Engineer: The target is a DUF3630 family protein from Bacteria, possibly one domain of it, and the binder is an antibody Fv. Here are the sequences, with residues numbered straight along each chain.
Target: MGVDHSQSIYLPMSYELVDEVLESWCSAHQLQVSTEYKGEPVRSIQIVGARHSKIQIWVDPVSPAGIVSVHLWDYHSQRKEFSGPVDDLNTLLEEAYQLATKWLDRPKGNR
Starting VH and VL: VH: EVQLVESGGGLVQPGGSLRLSCAASGFTSSDSFTHWVRQAPGKGLEWVASINLDDGDTSYADSVKGRFTISADTSKNTAYLQMNSLRAEDTAVYYCARFPVGGGAPAGPFLNYWGQGTLVTVSS VL: DIQMTQSPSSLSASVGDRVTITCRASQSVRSFLAWYQQKPGKAPKLLIYSASILQSGVPSRFSGSRSGTDFTLTISSLQPEDFATYYCQQFVTVVYTFGQGTKVEIK

Modelled complex:
Amino acid sequence: MGVDHSQSIYLPMSYELVDEVLESWCSAHQLQVSTEYKGEPVRSIQIVGARHSKIQIWVDPVSPAGIVSVHLWDYHSQRKEFSGPVDDLNTLLEEAYQLATKWLDRPKGNR
Amino acid sequence: EVQLVESGGGLVQPGGSLRLSCAASGFTSSDSFTHWVRQAPGKGLEWVASINLDDGDTSYADSVKGRFTISADTSKNTAYLQMNSLRAEDTAVYYCARFPVGGGAPAGPFLNYWGQGTLVTVSS
Amino acid sequence: DIQMTQSPSSLSASVGDRVTITCRASQSVRSFLAWYQQKPGKAPKLLIYSASILQSGVPSRFSGSRSGTDFTLTISSLQPEDFATYYCQQFVTVVYTFGQGTKVEIK
Repeated sequence: MGVDHSQSIYLPMSYELVDEVLESWCSAHQLQVSTEYKGEPVRSIQIVGARHSKIQIWVDPVSPAGIVSVHLWDYHSQRKEFSGPVDDLNTLLEEAYQLATKWLDRPKGNR
Repeated sequence: EVQLVESGGGLVQPGGSLRLSCAASGFTSSDSFTHWVRQAPGKGLEWVASINLDDGDTSYADSVKGRFTISADTSKNTAYLQMNSLRAEDTAVYYCARFPVGGGAPAGPFLNYWGQGTLVTVSS
Repeated sequence: DIQMTQSPSSLSASVGDRVTITCRASQSVRSFLAWYQQKPGKAPKLLIYSASILQSGVPSRFSGSRSGTDFTLTISSLQPEDFATYYCQQFVTVVYTFGQGTKVEIK
């Protein structure tokens, strides 16, 4: 069952359209993705910096409109969202990763 | 099985002190956030305080700053809320709520694990 | 601080009705908004996170949407077990702020 690229259609709220891209992207960056926590499905990545700072990247299920969101959080006050059509997921992940590497270099007091 | 159990509530006079505990089980590590959220009788939810268990960083609602202190003992998987200089308006059910952090954590700082609450009554 | 204003503060509806609850933020919270359900005598339960994503185990009759700083929780066909108070909550900052709540009563 394929999606008709010429029309807007309802997509299931799921990770089905995310997982191949996410797995390849994580492998390329030597990152591990968590897909389950206490029986709940998630797509969550933790990046630990040299000074023990931590950054979470997580990906929501694709919305019914075909939009995916990639979220960045420093476990403190800084948050960022990168959203777009699911076909752009790899670009959204890369943007989040580039910002995450900048956040990992910050002194703790600038968070 | 994830479980949060609050304890330490009770009747106290204005100006008094009380210490609440939130015992957690079923979490994979102590590096999560613990929040206290209170609800006065017949009223809505009010966030009170949070602690990042990874680095001990804390935050407080303005209504409790200087009077309440959140802390944790990660070896006991327990968070605490020390409440001093209590006022009648602090009367509420106090919930602890957590989200885990780390590689397996659910997305974001939303409150998906809650205890059943402990009642604090501040009355002369 | 970010203020969250819910409307209405209460409503009465019949089983099968479509129910809409609105939450407005005083400044942008992006999609960092959650909805909670609380039944009398119980702790709140997370329904929706990231404005529109259903928490696992939540019935599909619940949905969330965002338009700018306005957020909507919709129950497409109200059931007797949906009698509860509903809260929105922003989590864009470490000072977490809840809306004042919307009580849904079944006629």
Where does the binder sit?

Analyst: On a polar, charged face with aromatic patches. Its strands supply target K54, W58, W73, R79, K80 and E81, and its loops supply Y37, K38, D60, Y75 and H76. VH D31 and D54 form salt bridges with target K54, while VH F33 and F99 pack on target W73. CDR-H3 also covers target Y37 and W58. VL reaches target D60, R79 and E81. All structures and outcomes discussed here are computed predictions, not measurements.

Engineer: Round one pairs VH G26Q in CDR-H1 with P109A in CDR-H3. How does it fare?

Analyst: G26Q+P109A is inferior by the score, so the parent sequence stays. In the parent, the G26 backbone hydrogen-bonds to target K38 and P109 packs on target W73. The variant's modelled placement is too uncertain to show what replaces those contacts, and the pair can't be separated.

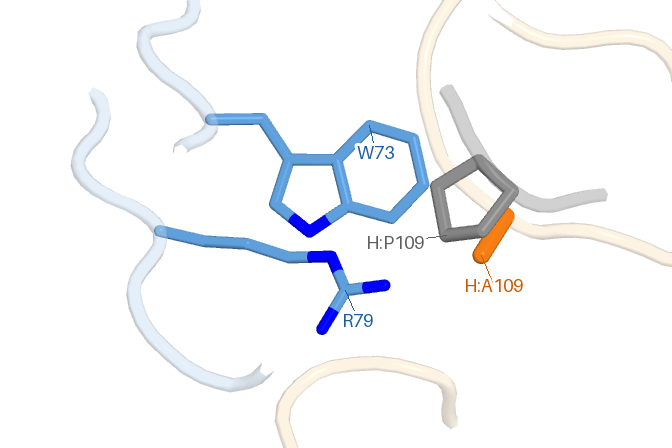
Close-up of VH P109A with target W73 and R79; the old side chain is gray, the new one orange and the target blue. Dashes in these pictures mark polar contacts in a single prediction; the description keeps to bonds found in a majority of the models.

Engineer: What about VH D31S, alone, in CDR-H1?

Analyst: D31S is expected to be a weaker binder, and the parent sequence is kept. D31 forms a salt bridge with target K54. Serine carries no charge, so it can't replace that bridge, which probably contributes to the drop. The variant's own pose isn't reliable enough to read new contacts.

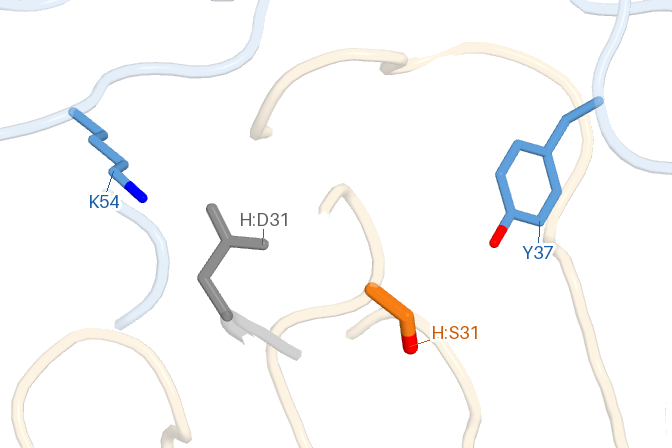
Close-up of VH D31S, laid onto the earlier design's pose, with target Y37 and K54.

Engineer: Next, VH G26V+P109V. Does valine at both positions change the picture?

Analyst: It ranks lower, and the parent sequence holds. The contacts at stake are again the G26 backbone bond to target K38 and P109's packing on target W73, with no dependable view of either valine. Position 26 may have little room for a side chain, but P109 changes in both rounds, so that remains a guess.

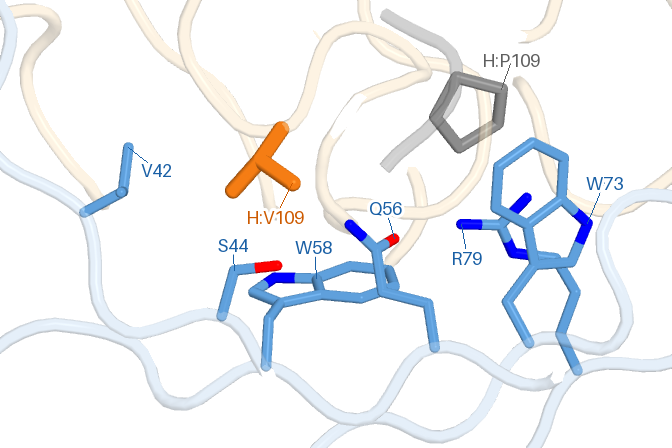
Close-up of VH P109V, laid onto the earlier design's pose, with target V42, S44, Q56, W58, W73 and R79.

Engineer: Moving to the light chain, what does VL S31Y in CDR-L1 do?

Analyst: S31Y is predicted to weaken binding, so it isn't carried forward. S31 hydrogen-bonds to target E81 through both its backbone and its side chain. Tyrosine is much larger, and its bulk may be hard to fit here. The model doesn't settle where it goes.

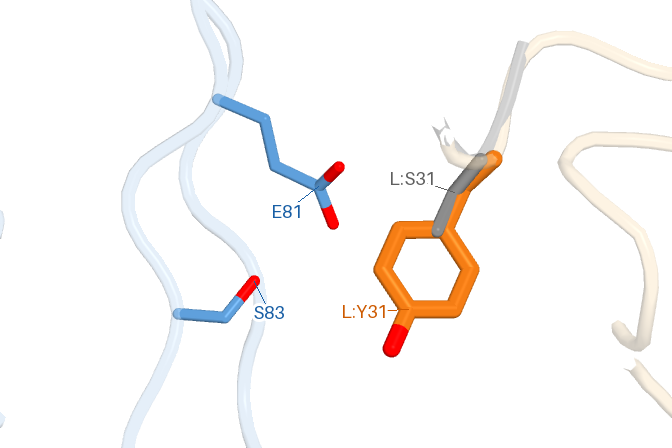
Close-up of VL S31Y with target E81 and S83.

Engineer: Then VH A105R in CDR-H3 with VL F91G in CDR-L3?

Analyst: A105R+F91G is inferior by the score, and the parent sequence remains. Both original contacts come from the backbone: A105 to target S44 and F91 to target R79. Neither depends directly on the side chain being replaced, and the new interface is unresolved, so the contacts don't explain the result or say which replacement hurts.

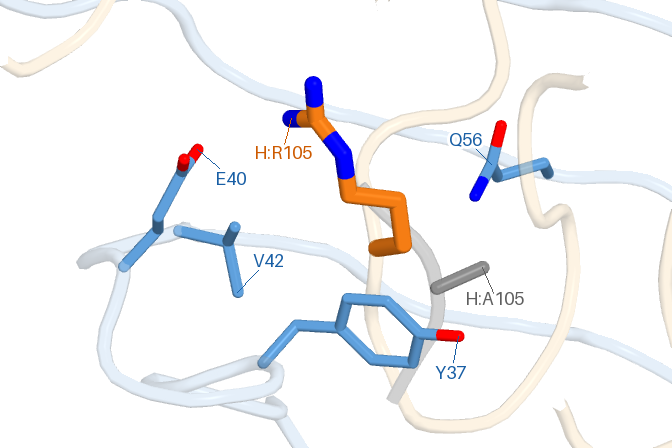
Close-up of VH A105R with target Y37, E40, V42 and Q56.

Engineer: How about VH F99N in CDR-H3 with VL S50A in CDR-L2?

Analyst: This pair is expected to be a weaker binder; the parent sequence is unchanged. F99 packs on target W73, and S50 hydrogen-bonds to target D60. Asparagine lacks the aromatic ring and alanine lacks the hydroxyl, so both original contacts are probably compromised. Their separate costs are unknown.

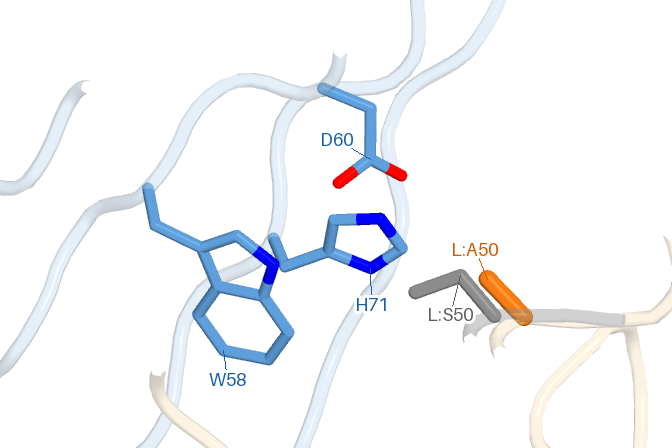
Close-up of VL S50A with target W58, D60 and H71.

Engineer: And VH P100S, a single replacement in CDR-H3?

Analyst: P100S ranks lower, leaving the parent sequence in place. P100 packs on target Y37. Serine lacks proline's rigid ring, which may matter in this loop, though the uncertain pose can't confirm it.

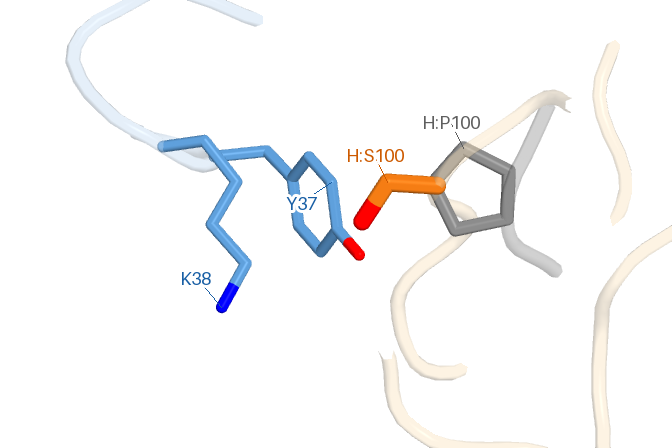
Close-up of VH P100S, laid onto the earlier design's pose, with target Y37 and K38.

Engineer: Now VH T28W in CDR-H1 with VL F91E in CDR-L3. Could glutamate suit target R79?

Analyst: T28W+F91E is predicted to weaken binding, so the parent sequence stays. T28 has no steady target contact, while F91 uses its backbone to bond target R79. Opposite charge makes glutamate look plausible, but no trustworthy contact emerges. The structures don't explain the loss or assign it to either replacement.

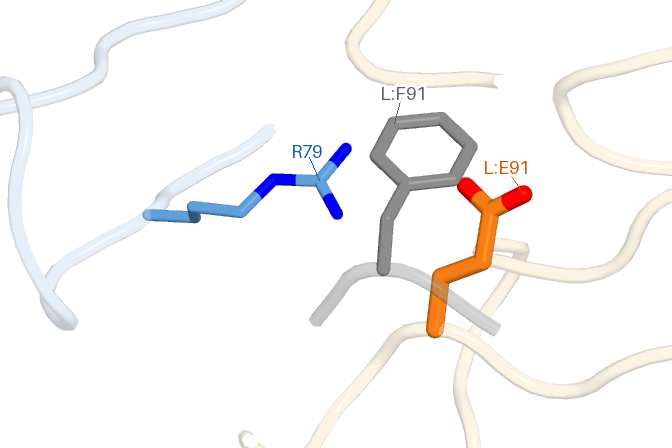
Close-up of VL F91E with target R79.

Engineer: What if VH P100Y joins G104S, both in CDR-H3?

Analyst: The pair is inferior by the score and is dropped. P100 packs on target Y37, and the G104 backbone bonds to target S34. Tyrosine could offer an aromatic surface, but like serine it lacks proline's rigidity, a possible cost at position 100. G104S may contribute too, and the modelled pose is unclear.

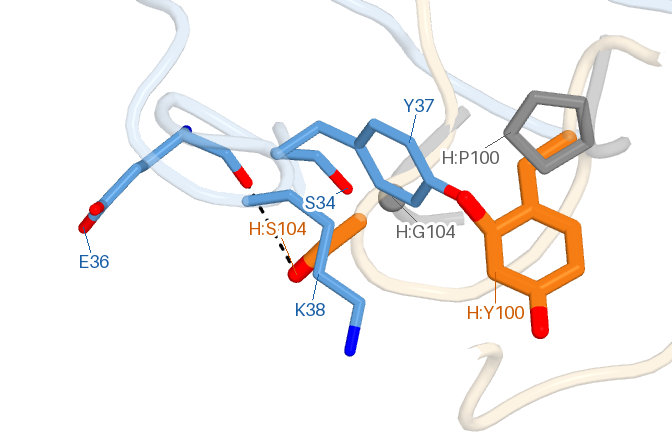
Close-up of VH G104S and P100Y with target S34, E36, Y37 and K38.

Engineer: VH A105R returns, this time with VL R30E in CDR-L1. What happens?

Analyst: A105R+R30E is superior by the score and becomes the parent sequence. VH R105 packs on target Y37, and its backbone bond moves from target S44 to Q56; the G104 backbone bond to target S34 disappears. VL R30 sat near target K80, a like charge. E30 removes that clash and its side chain hydrogen-bonds to the backbone of target E81, a plausible benefit despite the nearby negative charge of E81. The pair shares the credit.

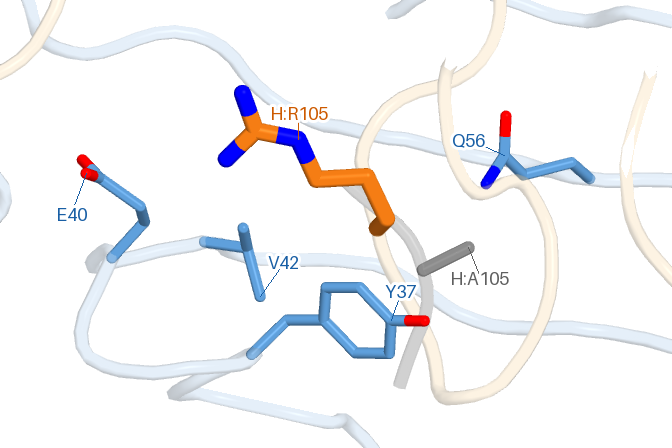
Close-up of VH A105R with target Y37, E40, V42 and Q56.

Engineer: On that parent, how do VH G102Y+G104V in CDR-H3 do?

Analyst: They rank lower, so the parent sequence with R105 and E30 continues. G102 only grazes target Y37, and G104 lightly touches target S34, V42 and S44. Both replacements add bulk where glycine has none, which may disturb the loop. The variant's placement is too uncertain to tell which matters.

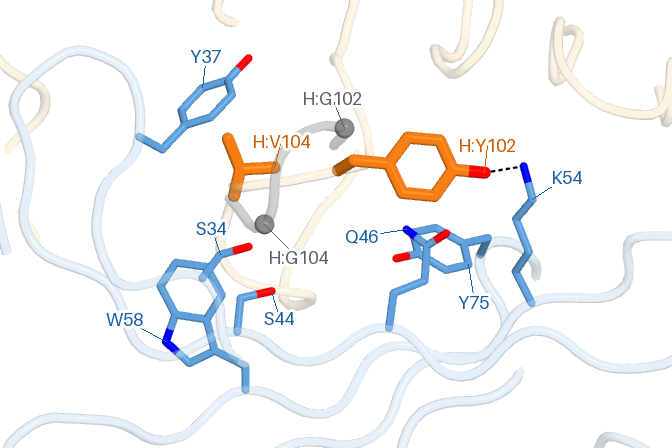
Close-up of VH G102Y and G104V with target S34, Y37, S44, Q46, K54, W58 and Y75.

Engineer: VL S31G, by itself?

Analyst: S31G is predicted to strengthen binding by a large margin, and it joins the parent sequence. The backbone bond to target E81 survives; only the serine side chain's bond is lost. The contacts alone don't account for so large a gain. A preference for a small residue would fit both this result and the poor showing of S31Y.

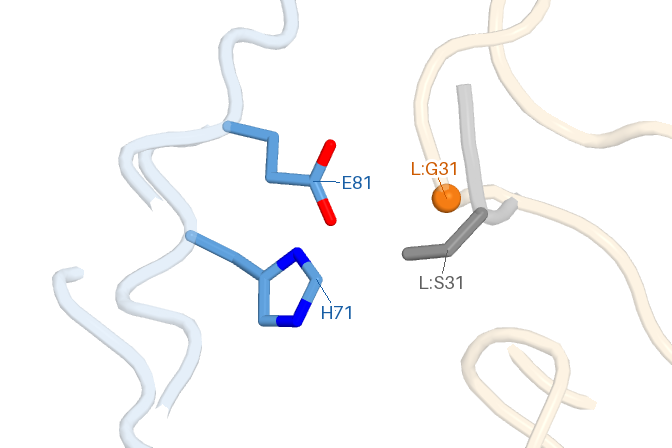
Close-up of VL S31G with target H71 and E81.

Engineer: With G31 in place, what about VH P106T in CDR-H3 plus VL V92Y in CDR-L3?

Analyst: P106T+V92Y is expected to be a stronger binder and becomes the parent sequence. P106 had only slight contact with target S44, Q56 and W58; T106 packs on target Y37, and its backbone bonds to S44 and Q56. V92 had brushed target S77 and R79, whereas Y92 packs on R79. VL F32 also gains packing on target W58. The larger aromatic side chain at 92 may help, but the two replacements aren't isolated.

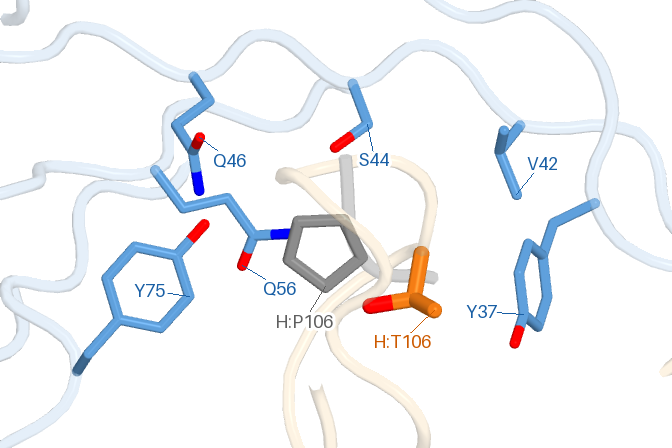
Close-up of VH P106T with target Y37, V42, S44, Q46, Q56 and Y75.

Engineer: Consider VL I53F+Q55N, both in CDR-L2.

Analyst: That pair ranks far lower, and the parent sequence is retained. F53 keeps I53's packing on target M13, D60 and P61, while N55 loses Q55's faint touch on target E40. Contacts also vanish on the heavy chain: V2 and G26 with target K38, and D57 with H76. Why CDR-L2 replacements should accompany those distant losses isn't clear from the contacts.

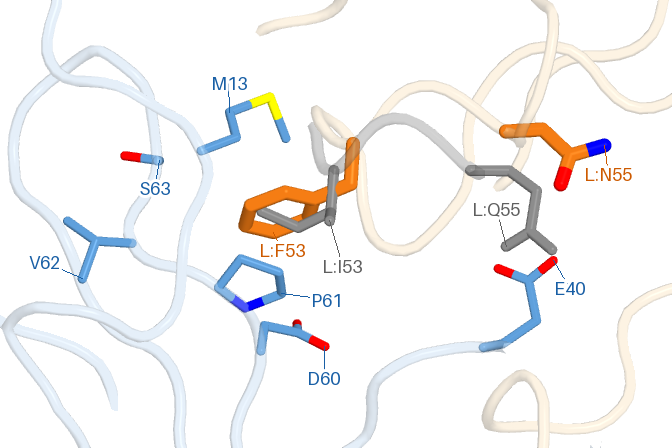
Close-up of VL I53F and Q55N with target M13, E40, D60, P61, V62 and S63.

Engineer: VH F99L in CDR-H3 with VL E30H in CDR-L1?

Analyst: F99L+E30H is far inferior by the score, so the parent sequence stands. L99 loses F99's packing on target W73. H30 still packs on target E81 but loses E30's salt bridge with K80 and its side-chain bond to the E81 backbone. The VH G104 backbone bond to target S44 goes too, while D57 gains a bond to H76. Losing an aromatic side chain and a negative charge plausibly hurts, in unknown proportions.

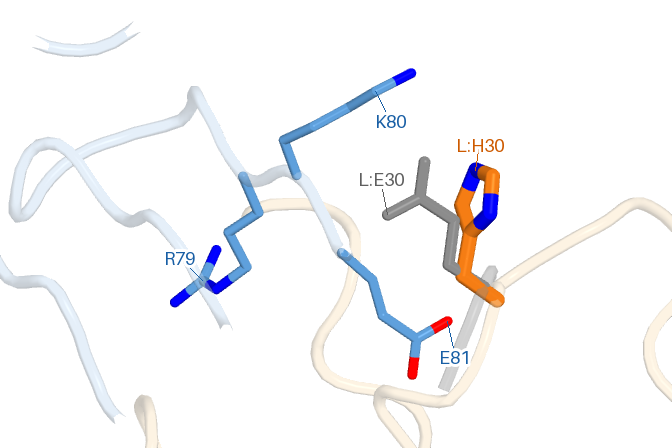
Close-up of VL E30H with target R79, K80 and E81.

Engineer: And VH D57Y in CDR-H2 with VL F91L in CDR-L3?

Analyst: D57Y+F91L is level with the parent sequence, which therefore isn't replaced. Y57 packs on target H76 as D57 did, and L91 keeps the backbone bond to target R79. Those preserved contacts fit the tie, though opposing effects could also cancel.

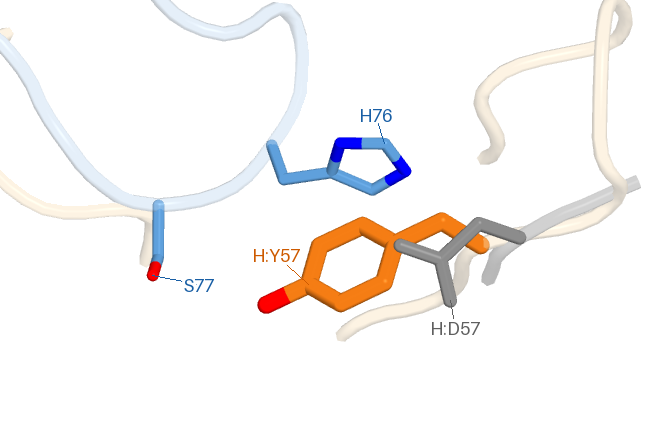
Close-up of VH D57Y with target H76 and S77.

Engineer: Which sequence leads overall, then?

Analyst: The one carrying VH A105R+P106T and VL R30E+S31G+V92Y, predicted to bind far more strongly than the start.
Best VH and VL: VH: EVQLVESGGGLVQPGGSLRLSCAASGFTSSDSFTHWVRQAPGKGLEWVASINLDDGDTSYADSVKGRFTISADTSKNTAYLQMNSLRAEDTAVYYCARFPVGGGRTAGPFLNYWGQGTLVTVSS VL: DIQMTQSPSSLSASVGDRVTITCRASQSVEGFLAWYQQKPGKAPKLLIYSASILQSGVPSRFSGSRSGTDFTLTISSLQPEDFATYYCQQFYTVVYTFGQGTKVEIK

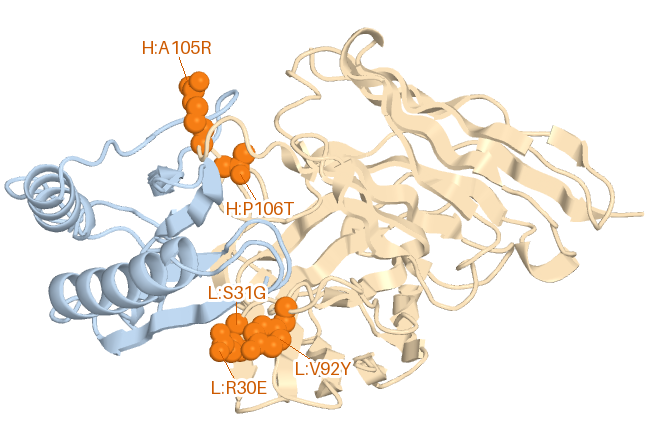
The whole final complex, with the target pale blue, the binder pale orange and the side chains that differ from the start as orange spheres.

Engineer: What does this target want from a binder?

Analyst: The predictions favor acidic side chains opposite its lysines: VH D54 at target K54 and VL E30 at K80. D31S also argues for a negative charge at VH 31 in the starting design. Aromatic side chains suit target W73 at VH F33 and F99, and R79 at VL Y92, though F33 is untested and the evidence at 99 and 92 comes from paired replacements.

The clearest lesson is at VL 31: keep it small, with glycine best of the three residues tried. In CDR-H3, keep P100, and be wary of adding side chains at G104, where both attempts came with other changes. T106 looks useful beside Y92. R105 earns less certainty: it loses alongside F91G, wins alongside R30E, and has no listed contact in the final complex.

Avoid positive charge near target K80, bulk at VL 31, and casual changes in CDR-L2, where S50 bonds to target D60 and I53 packs against M13, D60 and P61. VH 57 and VL 91 may tolerate tyrosine and leucine respectively, but only the pair has been tried.